# A nanobody against a DUF497 protein, mutation by mutation

Our target is a DUF497-containing protein from Alphaproteobacteria, possibly just one domain of it. The site we're looking at centres on a β-strand, flanked by helices and loops, with the target's N-terminus nearby.

Here is the target: MFLTEFEWDESKRLSNIDKHGIDFEDAIEVFLSPLIVAARSMGDEERHIAVGTAAGHVIAVVYTMRSGRCRVISARKARTNERKAYHAQVLGRHSSGTNGLEQG

And here is the starting nanobody: QVQLQESGGGLVQPGGSLRLSCAASGLTGSIISMSWYRQAPGKERELVATTNVEKNTIQYADSVKGRFTISRDNAKNTVSLQMNSLKPEDTAVYYCNLFYRNGIWEVQYWGQGTQVTVSS

Structure prediction before any mutation:
Amino acid sequence: MFLTEFEWDESKRLSNIDKHGIDFEDAIEVFLSPLIVAARSMGDEERHIAVGTAAGHVIAVVYTMRSGRCRVISARKARTNERKAYHAQVLGRHSSGTNGLEQG
Amino acid sequence: QVQLQESGGGLVQPGGSLRLSCAASGLTGSIISMSWYRQAPGKERELVATTNVEKNTIQYADSVKGRFTISRDNAKNTVSLQMNSLKPEDTAVYYCNLFYRNGIWEVQYWGQGTQVTVSS
């Protein structure tokens, strides 16, 4: 997949800024850094949740793939379980887990 | 933890050749794909070549077809990019990209980048 081809509905970009304080143009930075993607549905709609860093925060980006393009649907701050998963998978097996809030 | 170690960049004259290498270590899952991207100053990061391990396919950007060859050593989790007939427009930081599956997660990792400079 080409991670440099992104698209979105402009009205959704603006409402996402209003609701979550995150611009899709900034949110796509997660694809240029280490990230994790949740296992996707096998149904009619293929939606994915990428958890990564943008603007110094761990965020979750909901997207779908259309004809090789990444269509961003929403972006929000990551939930606690998503941050823990990100640390465990991306920053190292034990370092991330042992440096987490609970293992700290 | 997963680590990517890139090597092989440098300064070369137009028409020259370089071979980039990227070794992945610390994997606790299976590789989906290994790829090379590049980013020139002021430009977006772009795909150069990819090898999809799960589908056993290779793809190249149009601008490098016939000049660059991607290859993978499955036993060492290493991908290489042989770059021949280099041109000034190939000047960029080249990044190794790893996509792998670990449990229910698909994980993306980027290398630190290696500079390739083609200058007359």

Nobody has measured binding here; every structure and outcome is a computed prediction. Numbering runs sequentially along each chain rather than following an antibody scheme.

At the start, the binder's CDR3 loop lies along the target strand, with I104, E106 and Q108 making backbone hydrogen bonds to target A39, V37 and L35, respectively. Binder W105 rests against both the strand and a helix, and framework residues add contacts alongside. Each trial mutates the best design so far, which we'll call the template.

## Trial 1: V107T/Y109F

With V107T/Y109F, the predicted interface is far worse than the template's. In the template, these CDR3 residues rest against target I36 and P34, respectively; the variant has no reliable pose. Threonine puts a hydroxyl where valine offers a methyl, which may suit the greasy I36 poorly, but the two mutations aren't separated here.

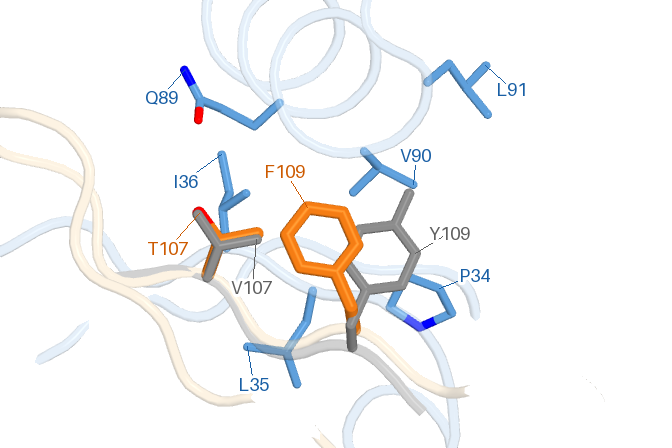
V107T/Y109F near target P34, I36 and Q89, with old side chains gray, new ones orange and target residues blue. Here and below, any dashes link polar atoms that lie close in one sampled model; the text counts only contacts that most of the models share.

## Trial 2: W105Y/Q108H

With W105Y/Q108H applied, predicted binding is sharply reduced. Binder W105 spans target I36, V37, A38, A85 and Q89, while Q108 hydrogen-bonds to the backbone of target F31, S33 and L35. The variant can't be placed with confidence. A smaller ring at 105 may cover less surface, and histidine may miss glutamine's bonding geometry; either could be responsible.

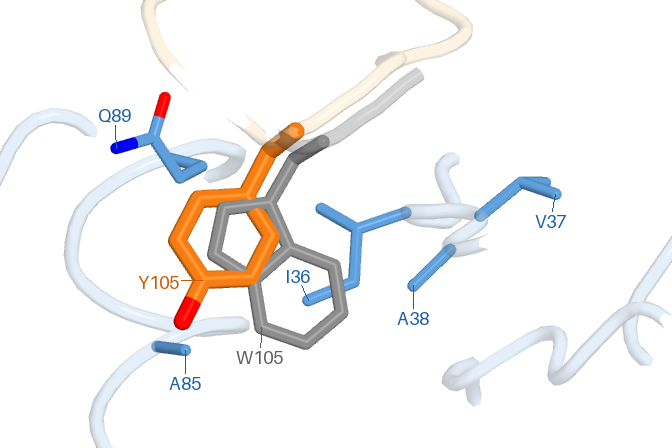
W105Y beside target I36, V37, A38, A85 and Q89.

## Trial 3: Y109D

The modelled affinity of Y109D comes out about even with the template, which we keep. Tyrosine leans on target P34, whereas aspartate hardly reaches it, and the backbone bond from binder I104 to target A39 also disappears. Apparently an aromatic ring at 109 isn't essential.

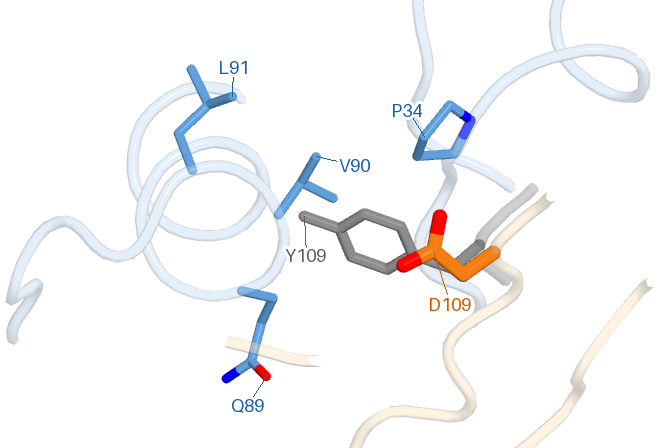
Y109D near target P34, Q89, V90 and L91.

## Trial 4: I104L/Q108R

For I104L/Q108R, we'd expect much weaker binding than the template's. Binder I104 bonds to target A39 through its backbone, which leucine could also do. Q108 sits against target L35 and bonds to the nearby backbone, where a longer, charged arginine may not fit. That remains an inference, since both residues change and no dependable pose emerges.

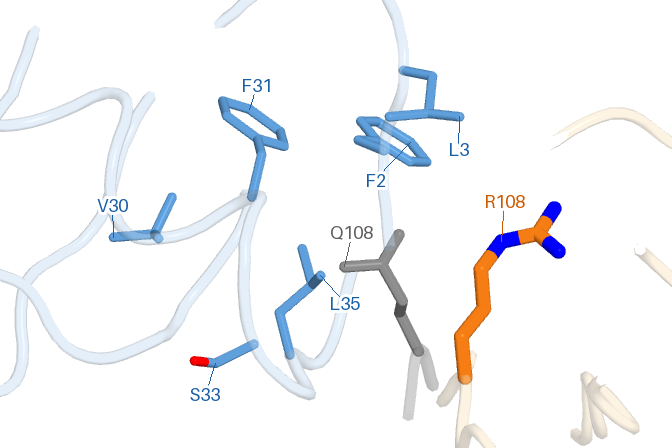
Q108R among target F2, F31, S33 and L35.

## Trial 5: F99R/I104R

The predicted interface for F99R/I104R is roughly as good as the template's, so neither mutation is kept. At CDR3 position 99, a glancing contact with target V37 gives way to packing against target M1. At 104, the backbone bond to target A39 goes, and arginine only grazes V37 and A38. The gain and loss may offset each other.

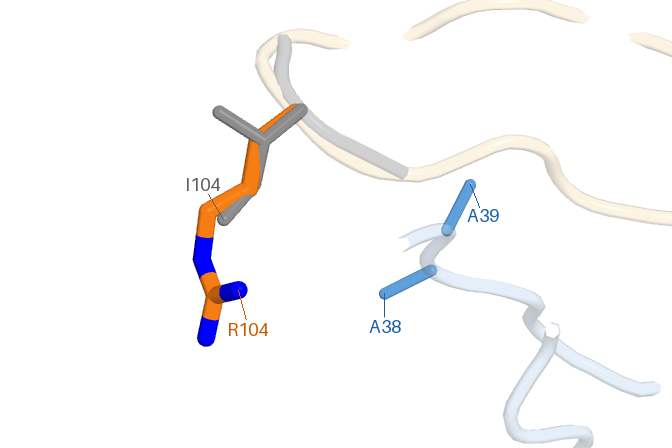
I104R beside target A38 and A39.

## Trial 6: I104L/E106V

With I104L/E106V, binding is predicted to be reduced. Both backbone bonds, to target A39 and V37, survive. Valine at 106 gains contact with target A39 but can't replace glutamate's salt bridge to target R40. Losing that negative charge is a plausible cause, though the leucine may contribute.

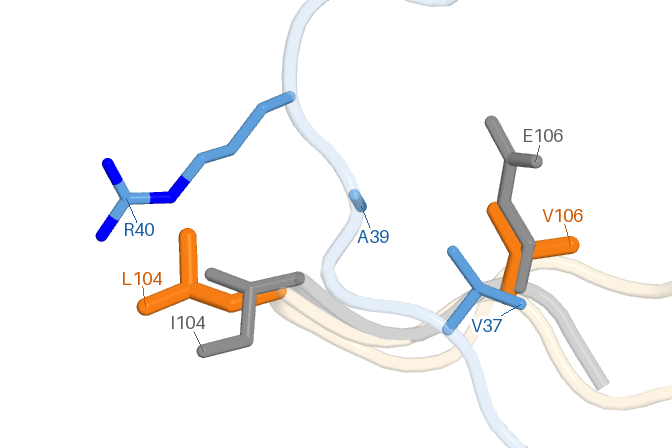
I104L/E106V alongside target V37, A39 and R40.

## Trial 7: R101W/W105M

The computed affinity of R101W/W105M falls far behind the template's. Replacing R101 in CDR3 removes a positive charge near target R40, which sounds helpful. But flexible methionine lacks the broad, flat face that W105 lays across the target's strand and helix. The variant's placement is uncertain, and we can't assign the loss to either mutation alone.

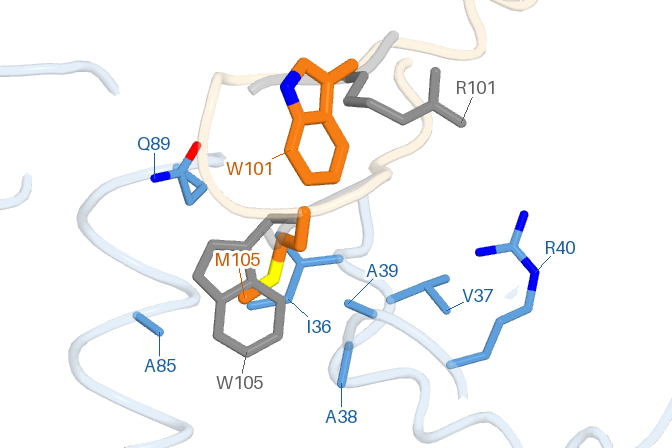
R101W/W105M laid onto the template's pose, near target I36, A38, R40 and Q89.

## Trial 8: S33A/V107I

For S33A/V107I, we'd expect weaker binding than the template's. The binder's S33, in CDR1, has no consistent contact with the target, while V107 touches target I36. No convincing pose remains after the change. Isoleucine's extra carbon might crowd the interface, or the serine might support the binder's own structure.

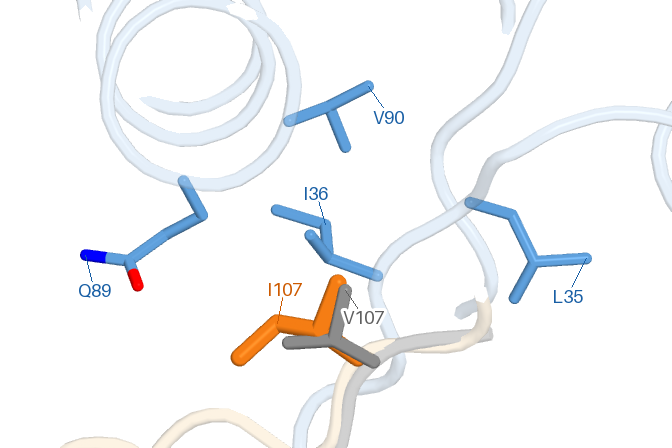
V107I near target L35, I36, Q89 and V90.

## Trial 9: I104R/Y109F

The predicted interface for I104R/Y109F is better than the template's, and this becomes our new template. R104 keeps the backbone bond to target A39. F109 still meets target P34 and adds V90, while binder N102 and V107 gain packing against target Q89.

Shedding tyrosine's hydroxyl may suit that nonpolar patch, though the credit belongs to the pair. Notice that Y109F also appears in trial 1, making V107T the likelier culprit there.

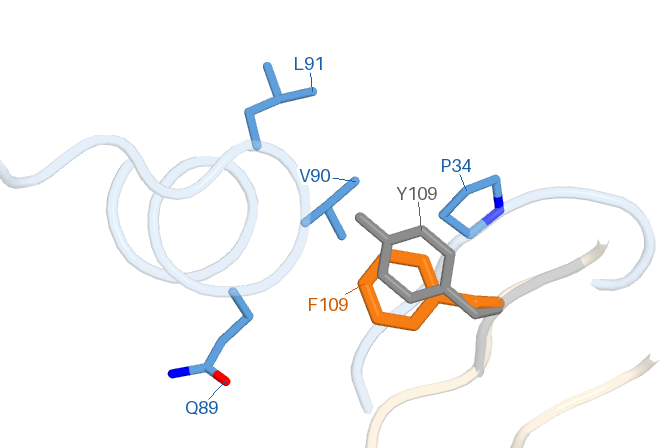
Y109F beside target P34, Q89, V90 and L91.

## Trial 10: E106D

With E106D applied, predicted binding is enhanced, and we carry it forward. In this template, E106 bonds to the backbone of target V37 but no longer shows its salt bridge. Aspartate keeps the backbone bond and settles against target A39. Elsewhere, binder R45 gains contact with target L3, and binder F99 with target M1. The shorter acid may fit more snugly while keeping a negative charge near target R40.

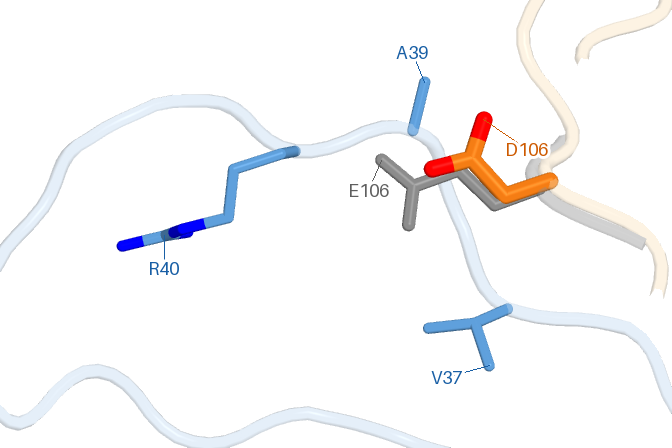
E106D alongside target V37, A39 and R40.

## Trial 11: F99R/Q108L

Set against the template, F99R/Q108L comes out behind in modelled affinity. Position 99 gives up target M1 and only brushes V37. L108 retains its packing and backbone bond with target L35, but without glutamine's amide it loses the bonds to target F31 and S33.

Binder Y37 also loses a hydrogen bond to target L3, and binder T50 and D106 lose contact with target F2 and A39, respectively. The missing amide is a reasonable suspect, but it isn't tested alone.

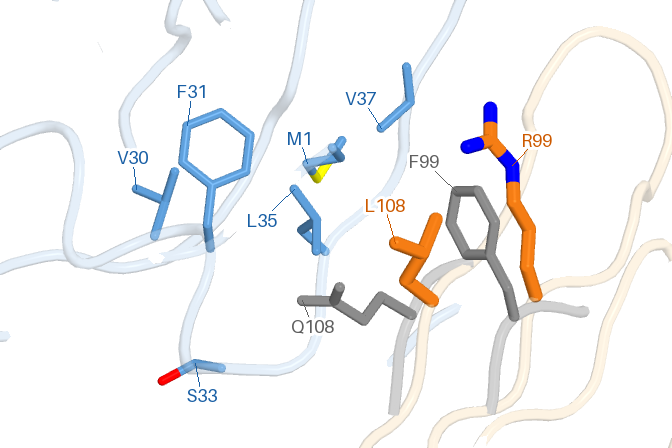
F99R/Q108L near target M1, F31, S33, L35 and V37.

## Trial 12: T50H/D106Y

For T50H/D106Y, we'd expect far weaker binding than the template's. T50, in CDR2, touches target F2, and D106 lies along target V37 and A39. Both small residues become rings, and the model finds no trustworthy arrangement. Crowding at either site, or loss of the acid, could explain it.

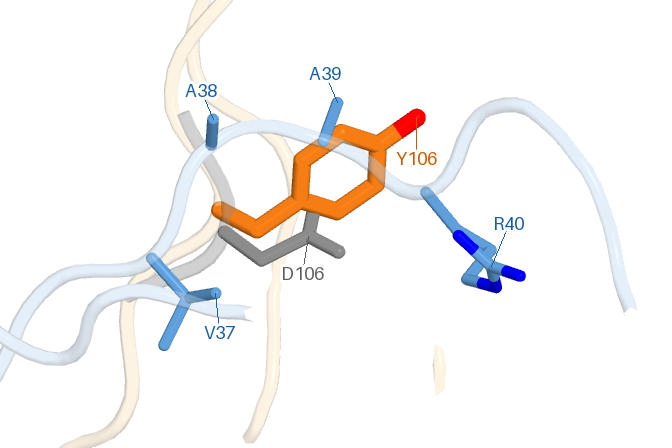
D106Y laid onto the template's pose, beside target V37, A38, A39 and R40.

## Trial 13: T50D/V107L

The computed interface for T50D/V107L is much worse than the template's. Aspartate at 50 loses threonine's contact with target F2. L107 still reaches target I36 and Q89, although binder N102 stops packing against Q89. A charge near a phenyl ring may be unwelcome, or the larger leucine may displace its neighbours; the contacts don't settle which.

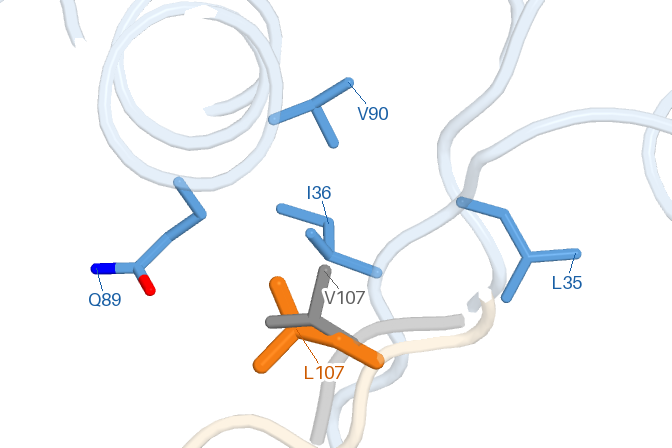
V107L near target L35, I36, Q89 and V90.

## Trial 14: F99L/F109L

With F99L/F109L, binding is predicted to be enhanced, and both leucines join the template. Position 99 shifts from target M1 to F2, and position 109, touching just V90 in the template, shifts to target P34. Meanwhile, binder T50 loses target F2, and N102 loses its packing with target Q89. Leucines may fit these nonpolar surfaces more comfortably, but the exchange of contacts doesn't clearly explain the gain.

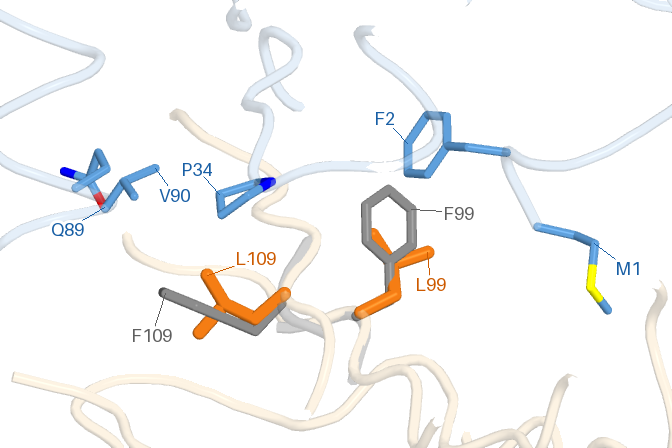
F99L/F109L near target M1, F2, P34 and V90.

## Trial 15: E54I/Q59F

The predicted affinity of E54I/Q59F trails the template's. Neither CDR2 position holds a lasting contact with the target, before or after, so contacts don't explain this result. Replacing polar residues with hydrophobic ones might alter the binder's own loop.

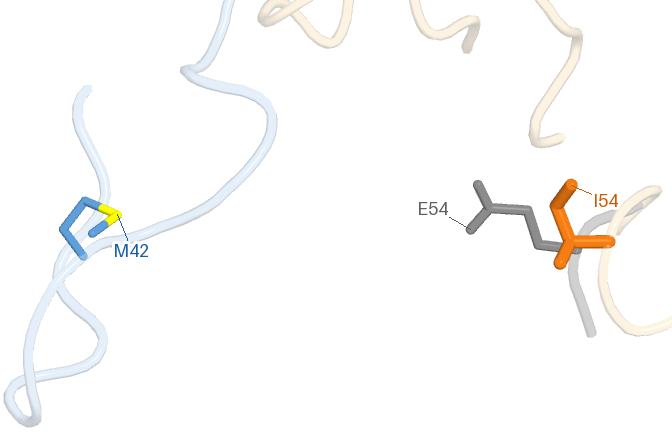
E54I shown with target M42.

## Trial 16: D106M

For D106M, we'd expect binding to be far weaker than the template's. Methionine keeps the backbone bond to target V37, but both it and binder R101 lose contact with target A39. This single mutation shows that the side chain matters even when backbone pairing survives, and it fits a preference for a compact acid.

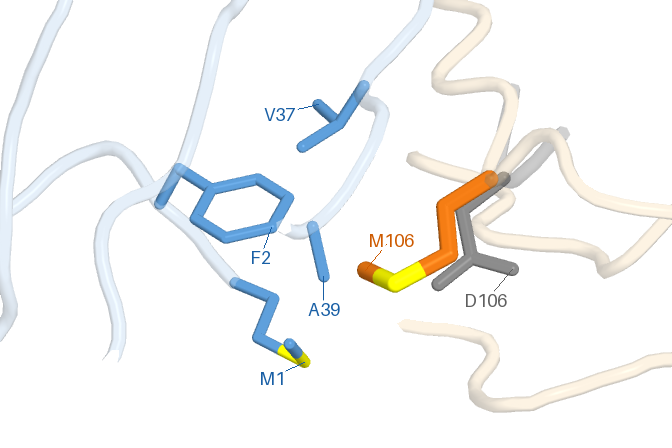
D106M near target M1, F2, V37 and A39.

## The final design: F99L/I104R/E106D/Y109L

The best design overall comes from trial 14. It is predicted to bind far better than the starting nanobody, and its interface is modelled with confidence.

Here is its sequence: QVQLQESGGGLVQPGGSLRLSCAASGLTGSIISMSWYRQAPGKERELVATTNVEKNTIQYADSVKGRFTISRDNAKNTVSLQMNSLKPEDTAVYYCNLLYRNGRWDVQLWGQGTQVTVSS

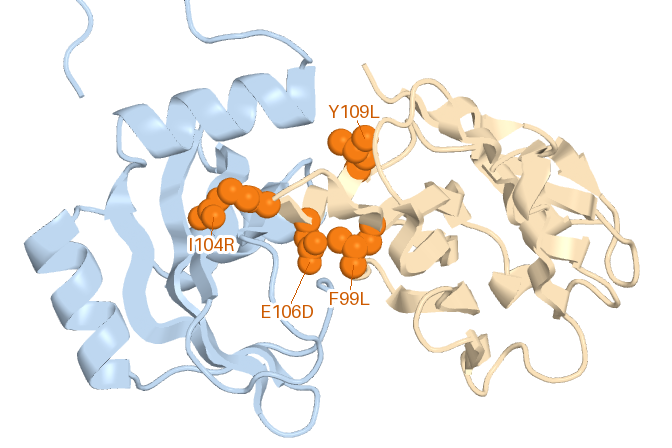
The final complex, with the target pale blue, the binder pale orange and the F99L/I104R/E106D/Y109L side chains as orange spheres.

## What this target wants from a binder

The predictions favor a CDR3 that pairs with the target strand, backbone to backbone, through binder positions 104, 106 and 108. Along it, they favor tryptophan at 105 to bridge strand and helix, valine at 107 against target I36 and Q89, and glutamine at 108 to reach the backbone of target F31 and S33. Every variant altering 105, 107 or 108 fares worse, though always with a second mutation present.

The cleanest evidence is at binder position 106, where aspartate is predicted to beat both glutamate and methionine. Leucines at 99 and 109 are favored as a pair, facing target F2 and P34, and arginine is accommodated at 104. Binder N102 hydrogen-bonds to target Q89, while framework Y37, R45 and W110 together cover target L3 and L32.

So what should we avoid? The predictions argue against trading the acid at 106 for a hydrophobic residue and, more tentatively, against shrinking 105, making 107 larger or polar, removing the amide at 108, or putting bulk or charge at 50.